Interviewer: The target is a bacterial GxxExxY protein: MTYQGREYVVRRKDLLYPELSFKINGVLIEVFKQLGGGHRESYYQKGVAAGLTKEALKFEEQYYVPLKCFDSMVGKYYLDFLIDDKIVLELKRGQFVSAQVIAQTKQYLVALNLKLAIVACFTHSGVVIKRVINEY

The starting minibinder is: MKKYYVEILLLDPDGDYTIVVFPVKDPEAIKKVIEESDDFEELAEKLIDVFKEEGGEEGEKMVEFLENVYELYKDDELEIAVLIEVEVQ

Designer: Every structure and binding effect here is computed, judged from a predicted interface rather than measured.

Interviewer: The first trial makes L9S, L11V, D16M and E85A. Both leucines touch target Tyr8, and the acids pair with target Lys130, Arg6 and Lys33. Would this bind less well than the start?

Designer: Yes, less well, by prediction. The binder shifts and loses those contacts, probably because hydrophobic bulk and charge are both removed. The start remains the current lead, since only improvements carry forward.

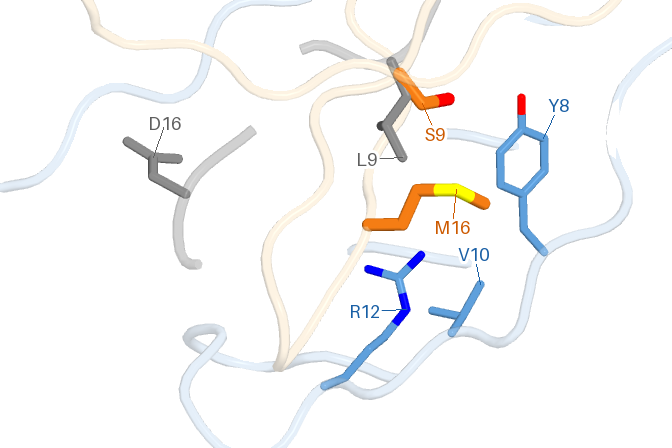
D16M and L9S (old side chains gray, overlaid on the new pose; new ones orange) with target Tyr8, Val10 and Arg12 (blue). Dashes in these pictures mark polar contacts in a single prediction; some don't hold up in repeat predictions, and the text doesn't count them.

Interviewer: Do L9Y, Y17F, F65A and E85M weaken or strengthen association? Binder Tyr17 hydrogen-bonds to target Asn25, and binder Phe65 covers target Phe96, Gly126 and Val128.

Designer: They greatly weaken predicted association. No reliable pose emerges, so the missing hydroxyl and ring are only suspects.

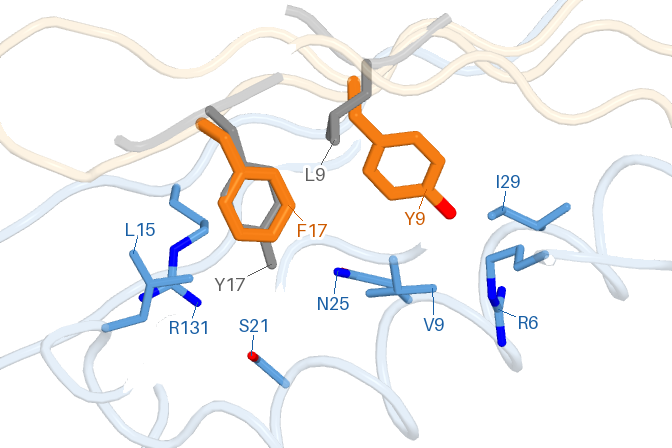
Y17F and L9Y with target Val9, Leu15 and Asn25.

Interviewer: With Y17H, F22H, P23E and E85D, do we lose affinity? The tyrosine meets target Val9 and Asn25, the proline target Phe32.

Designer: Yes, predicted affinity falls sharply. Those contacts vanish as the binder moves, and its shorter Asp85 apparently cannot reach target Arg6 or Lys33.

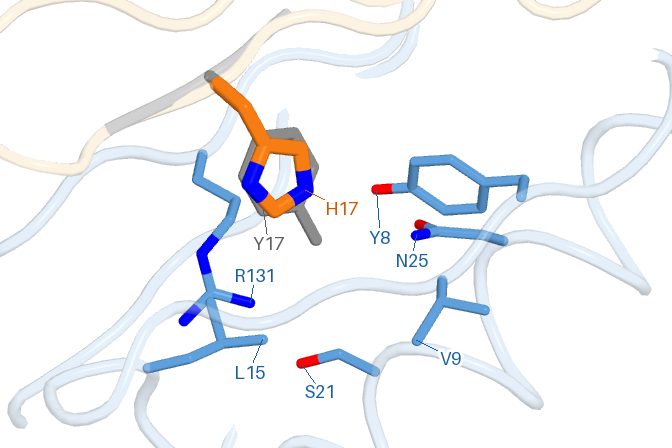
Y17H with target Val9, Leu15, Asn25 and Arg131.

Interviewer: Would G15E, L72T, Y73F and E85R bind less well? The glycine grazes target Arg12, and the glutamate bridges target Arg6 and Lys33.

Designer: No, about as well in the prediction, so they aren't kept. Binder Arg85 faces like charges, perhaps offset by new bridges from binder Glu15 to target Arg12, and binder Glu7 and Glu87 to target Lys33.

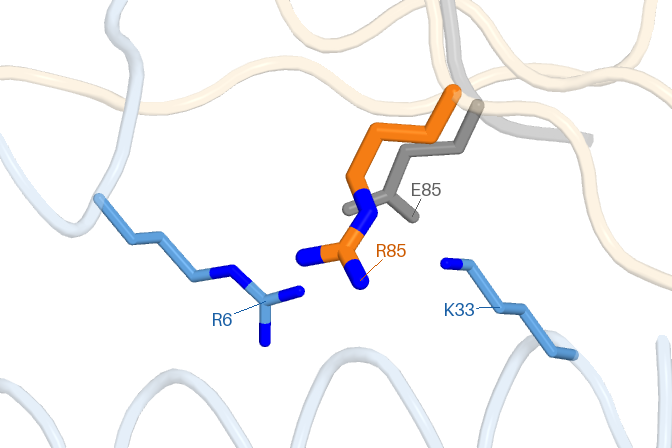
E85R with target Arg6 and Lys33.

Interviewer: Do E7K, V20F, F65M and N68F weaken or strengthen association? The glutamate pairs with target Arg6, and the others contact target Val128 or Phe96.

Designer: They weaken it severely, as modelled. Binder Lys7 sits near target Lys33, and binder Met65 keeps only target Ser125 and Gly126. Repulsion and thinner packing may both contribute.

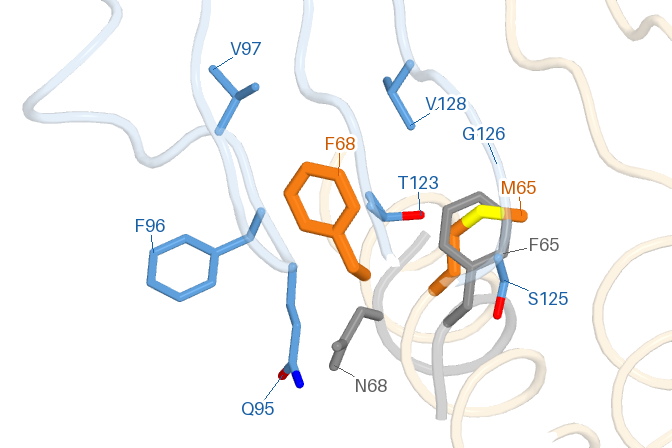
F65M and N68F with target Phe96, Ser125 and Gly126.

Interviewer: Do E7A, L72Q, A81V and V82K cost affinity? The glutamate meets target Arg6, the leucine target Phe96, and the others hardly anything.

Designer: Yes, computed affinity falls. Binder Gln72 still reaches target Phe96, but the glutamate's bridge goes and binder Leu9 and Leu11 slide off target Tyr8, which may explain it.

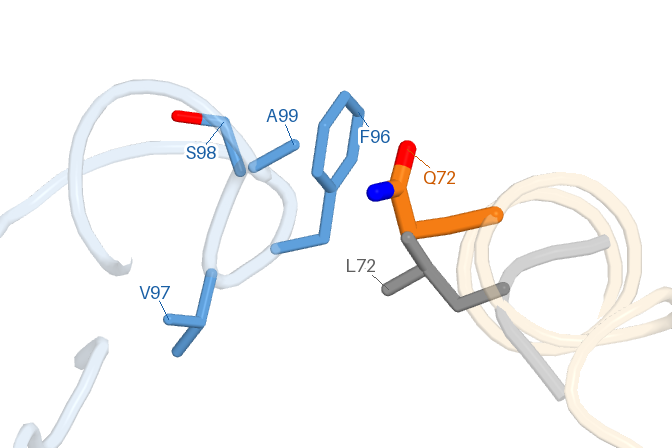
L72Q with target Phe96 and Val97.

Interviewer: Would L9F, E58V, K61M and V69R bind less well? The leucine touches target Tyr8, the charged pair target His124, and the valine target Phe96.

Designer: Yes, far less well, by prediction. All those contacts disappear, and binder Phe9 lies against target Gly5, Arg6 and Val9. Losing the helix's hold plausibly helps displace the binder.

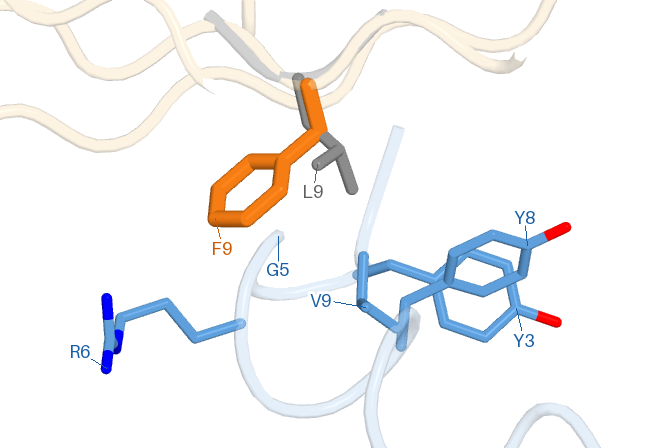
L9F with target Gly5, Arg6, Tyr8 and Val9.

Interviewer: Do L9Y, T18L, M62Y and V69M weaken or strengthen association? The leucine rests on target Tyr8 and Val9, while the threonine skims target Val128 and Lys130.

Designer: Predicted association is much weaker. Binder Leu18 gains packing, but the pose moves and binder Tyr9 finds no stable partner, suggesting its ring fits poorly.

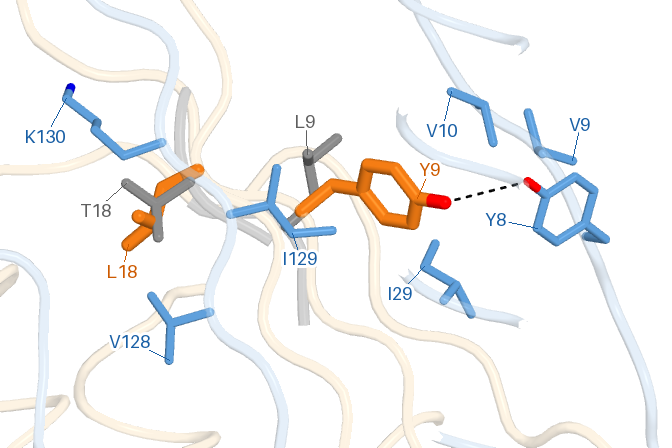
L9Y and T18L with target Tyr8, Val9, Val128 and Lys130.

Interviewer: If we make D12F, D16E, A29K and E41K, do we lose affinity? Only binder Asp16 has steady partners, target Lys130 and Ile133.

Designer: No, we gain predicted affinity, and this becomes the current lead. Binder Glu16 bridges to target Arg131 instead, and binder Phe12 grazes target Lys130. The longer acid may help, though no edit is isolated.

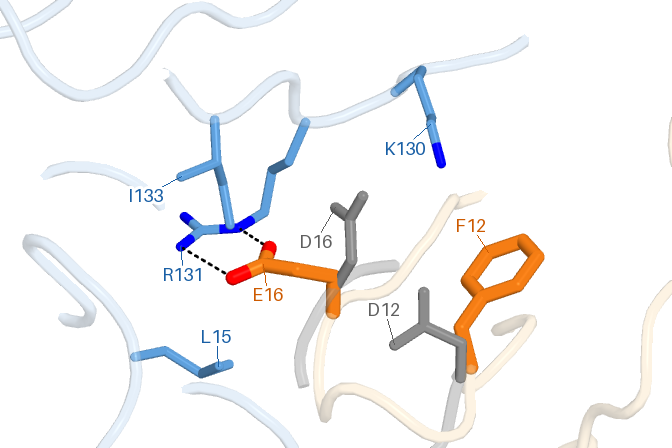
D16E and D12F with target Lys130, Arg131 and Ile133.

Interviewer: Would adding L11I, L72V, Y73E and E77K make it bind less well? The leucines touch target Tyr8 and Phe96, and the tyrosine brushes target Val128 and Lys130.

Designer: No, it is predicted to bind better, so all four join the current lead. Binder Ile11 and Val72 keep those aromatic partners, while binder Glu73 gains a salt bridge to target Lys130, a plausible contributor.

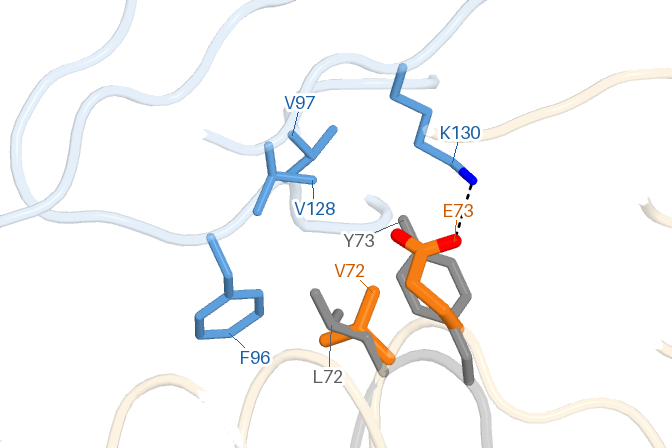
L72V and Y73E with target Phe96 and Lys130.

Interviewer: Do I11V, T18I, I19M and K61R weaken or strengthen association? Binder Ile11 contacts target Tyr8, and binder Thr18 hydrogen-bonds to target Lys130.

Designer: They weaken it in the prediction. The smaller valine scarcely reaches target Tyr8, and binder Ile18 has no hydroxyl for that bond. Either loss could matter.

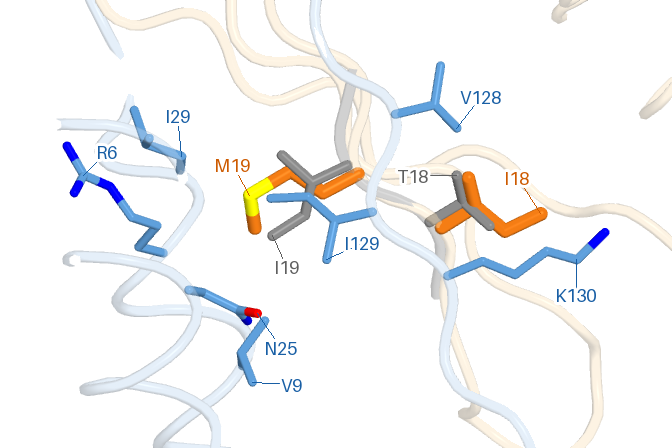
I19M and T18I with target Ile29, Ile129 and Lys130.

Interviewer: With G15H, K31N, F65L and E87R, do we lose affinity? The glycine's backbone bonds to target Tyr8, and the phenylalanine spans target Thr123, Ser125, Gly126 and Val128.

Designer: Yes, expected affinity drops steeply, despite binder Arg87 pairing with target Glu30. The binder shifts, its Leu65 misses target Gly126 and Val128, and its hold on target Tyr8 loosens, probably outweighing that bridge.

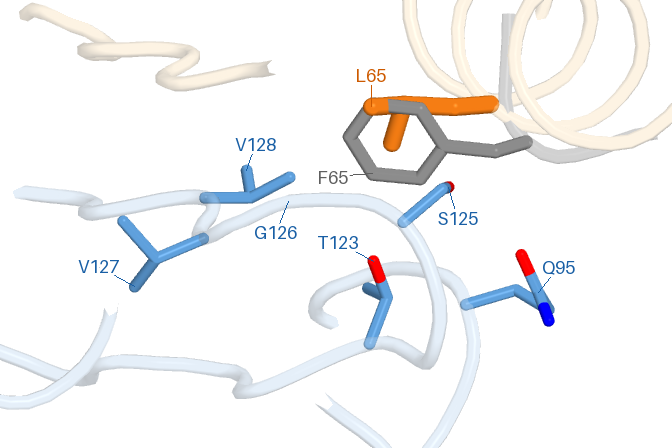
F65L with target Thr123, Ser125, Gly126 and Val128.

Interviewer: Would D14E, L47M, M62N and I84V bind less well? Only the methionine has a firm contact, with target Ser125.

Designer: No, about as well, as computed, so the current lead stands. Binder Asn62 hydrogen-bonds to that serine, apparently a fair exchange for packing.

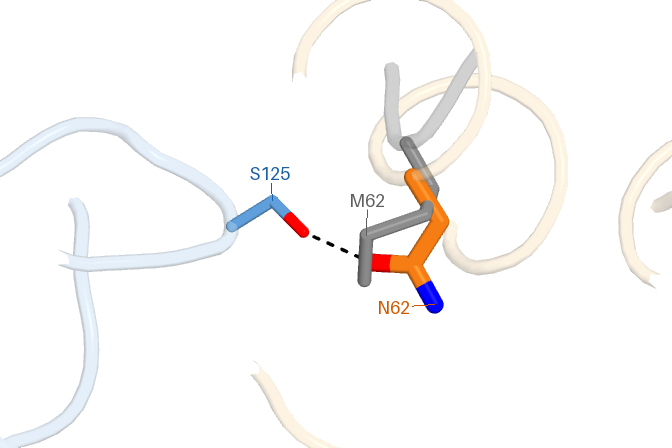
M62N with target Ser125.

Interviewer: Do F65L, L83Y, E85M and E87P weaken or strengthen association? The phenylalanine covers the target's Ser125 loop, and both glutamates pair with target Lys33.

Designer: They weaken modelled association. Binder Leu65 retains only target Ser125, and binder Met85 meets target Ile29, which seemingly cannot repay the lost packing and salt bridges.

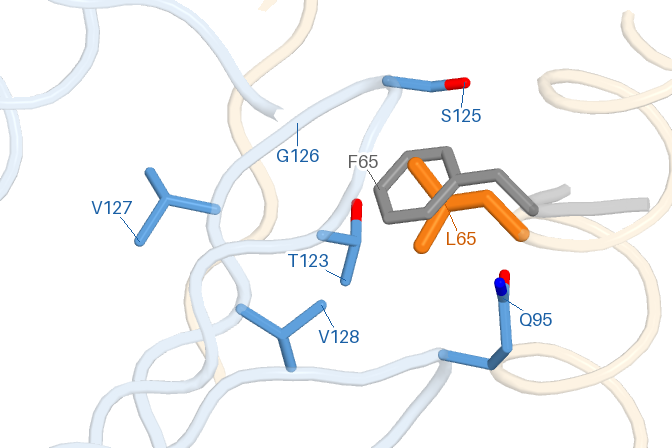
F65L with target Thr123, Ser125 and Val128.

Interviewer: Do L9R, I19Y, F22M and L83M cost affinity? Binder Leu9 touches target Gly5 and Tyr8, and binder Ile19 lies against target Asn25 and Ile129.

Designer: Yes, predicted affinity falls heavily, with no dependable pose to interpret. Charge at a hydrophobic contact and crowding between the paired strands are possible causes.

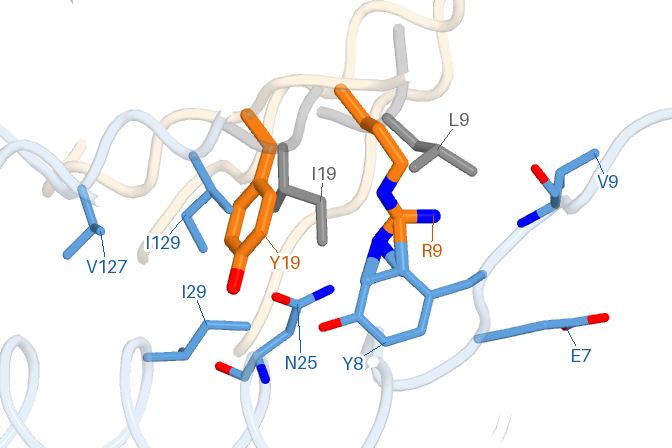
I19Y and L9R with target Tyr8, Asn25 and Ile129.

Interviewer: Would L9F, F65E, L83Y and E87Q bind less well? Binder Leu9 meets target Tyr8, and binder Phe65 reaches target Gly126 and Val128.

Designer: Yes, far less well, by prediction. Those contacts go, although binder Glu65 hydrogen-bonds to target Thr123, His124 and Ser125. These bonds may not repay stripping water from a charge.

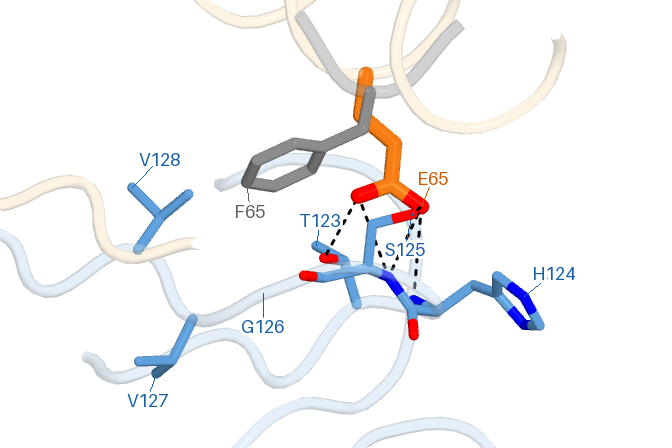
F65E with target Thr123, His124 and Ser125.

Interviewer: Do E7A, I11L, F12N and E73F weaken or strengthen association? The glutamates bridge target Arg6, Lys33 and Lys130, and the isoleucine touches target Tyr8.

Designer: Neither, as modelled, so they aren't kept. In a shifted pose, binder Asn12 hydrogen-bonds to target Lys130, and binder Phe73 covers target Val97, Val128 and Lys130, perhaps compensating for the lost bridges.

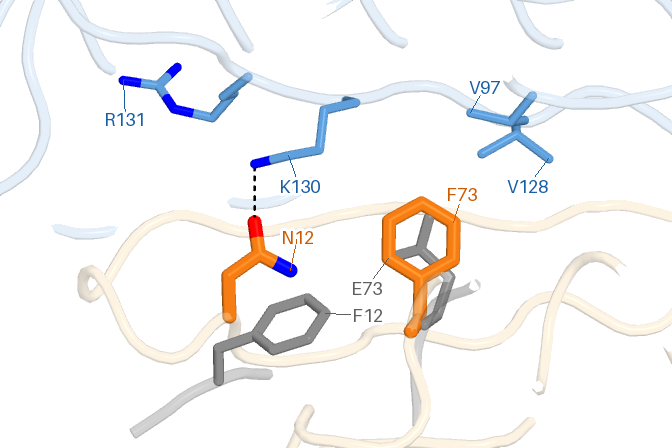
E73F and F12N with target Val97, Val128 and Lys130.

Interviewer: If we make E16V, K31R, K61I and Q89W, do we lose affinity? Binder Glu16 pairs with target Arg131, and binder Lys61 engages target His124 and Ser125.

Designer: Yes, predicted affinity falls. Binder Val16 and Ile61 only graze the target, the likely cause, since the other two positions make no lasting contact.

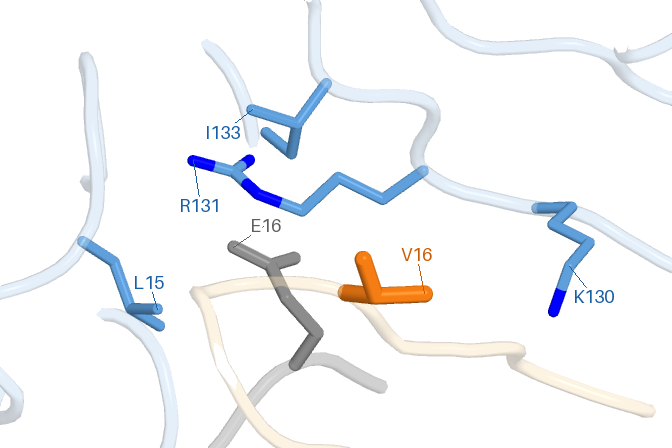
E16V with target Leu15, Arg131 and Ile133.

Interviewer: Which design comes out best overall?

Designer: The predictions favor the one carrying L11I, D12F, D16E, A29K, E41K, L72V, Y73E and E77K, whose modelled interface is confident: MKKYYVEILLIFPDGEYTIVVFPVKDPEKIKKVIEESDDFKELAEKLIDVFKEEGGEEGEKMVEFLENVYEVEKDDKLEIAVLIEVEVQ

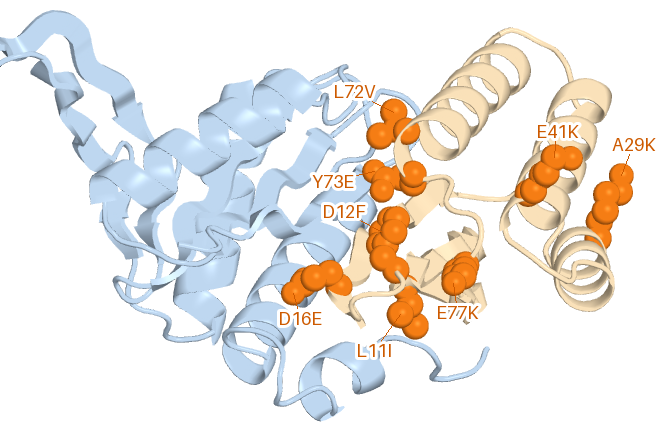
The final complex, with the target pale blue, the binder pale orange and side chains changed from the start as orange spheres.

Interviewer: What does this target want from a binder?

Designer: The predictions favor a binder strand whose hydrophobic Ile19 and Val21 pair backbones with target Ile129 and Val127, flanked by binder Tyr17 bonding to target Asn25 and binder Pro23 against target Phe32. They also favor aliphatic side chains at binder positions 9 and 11 beside target Tyr8, and binder Phe65 and Lys61 over the target's Ser125 loop.

Around that core, they favor binder acids facing target bases: position 16 with Arg131, 73 with Lys130, and 7 and 85 with Arg6 and Lys33. Some of those bridges appear exchangeable for other contacts.

They disfavor replacing binder Leu9 with serine, arginine or an aromatic, removing the ring at 65, or changing binder Tyr17 or Ile19. Every such variant has weaker predicted binding, though each carries other edits, so individual blame remains an inference.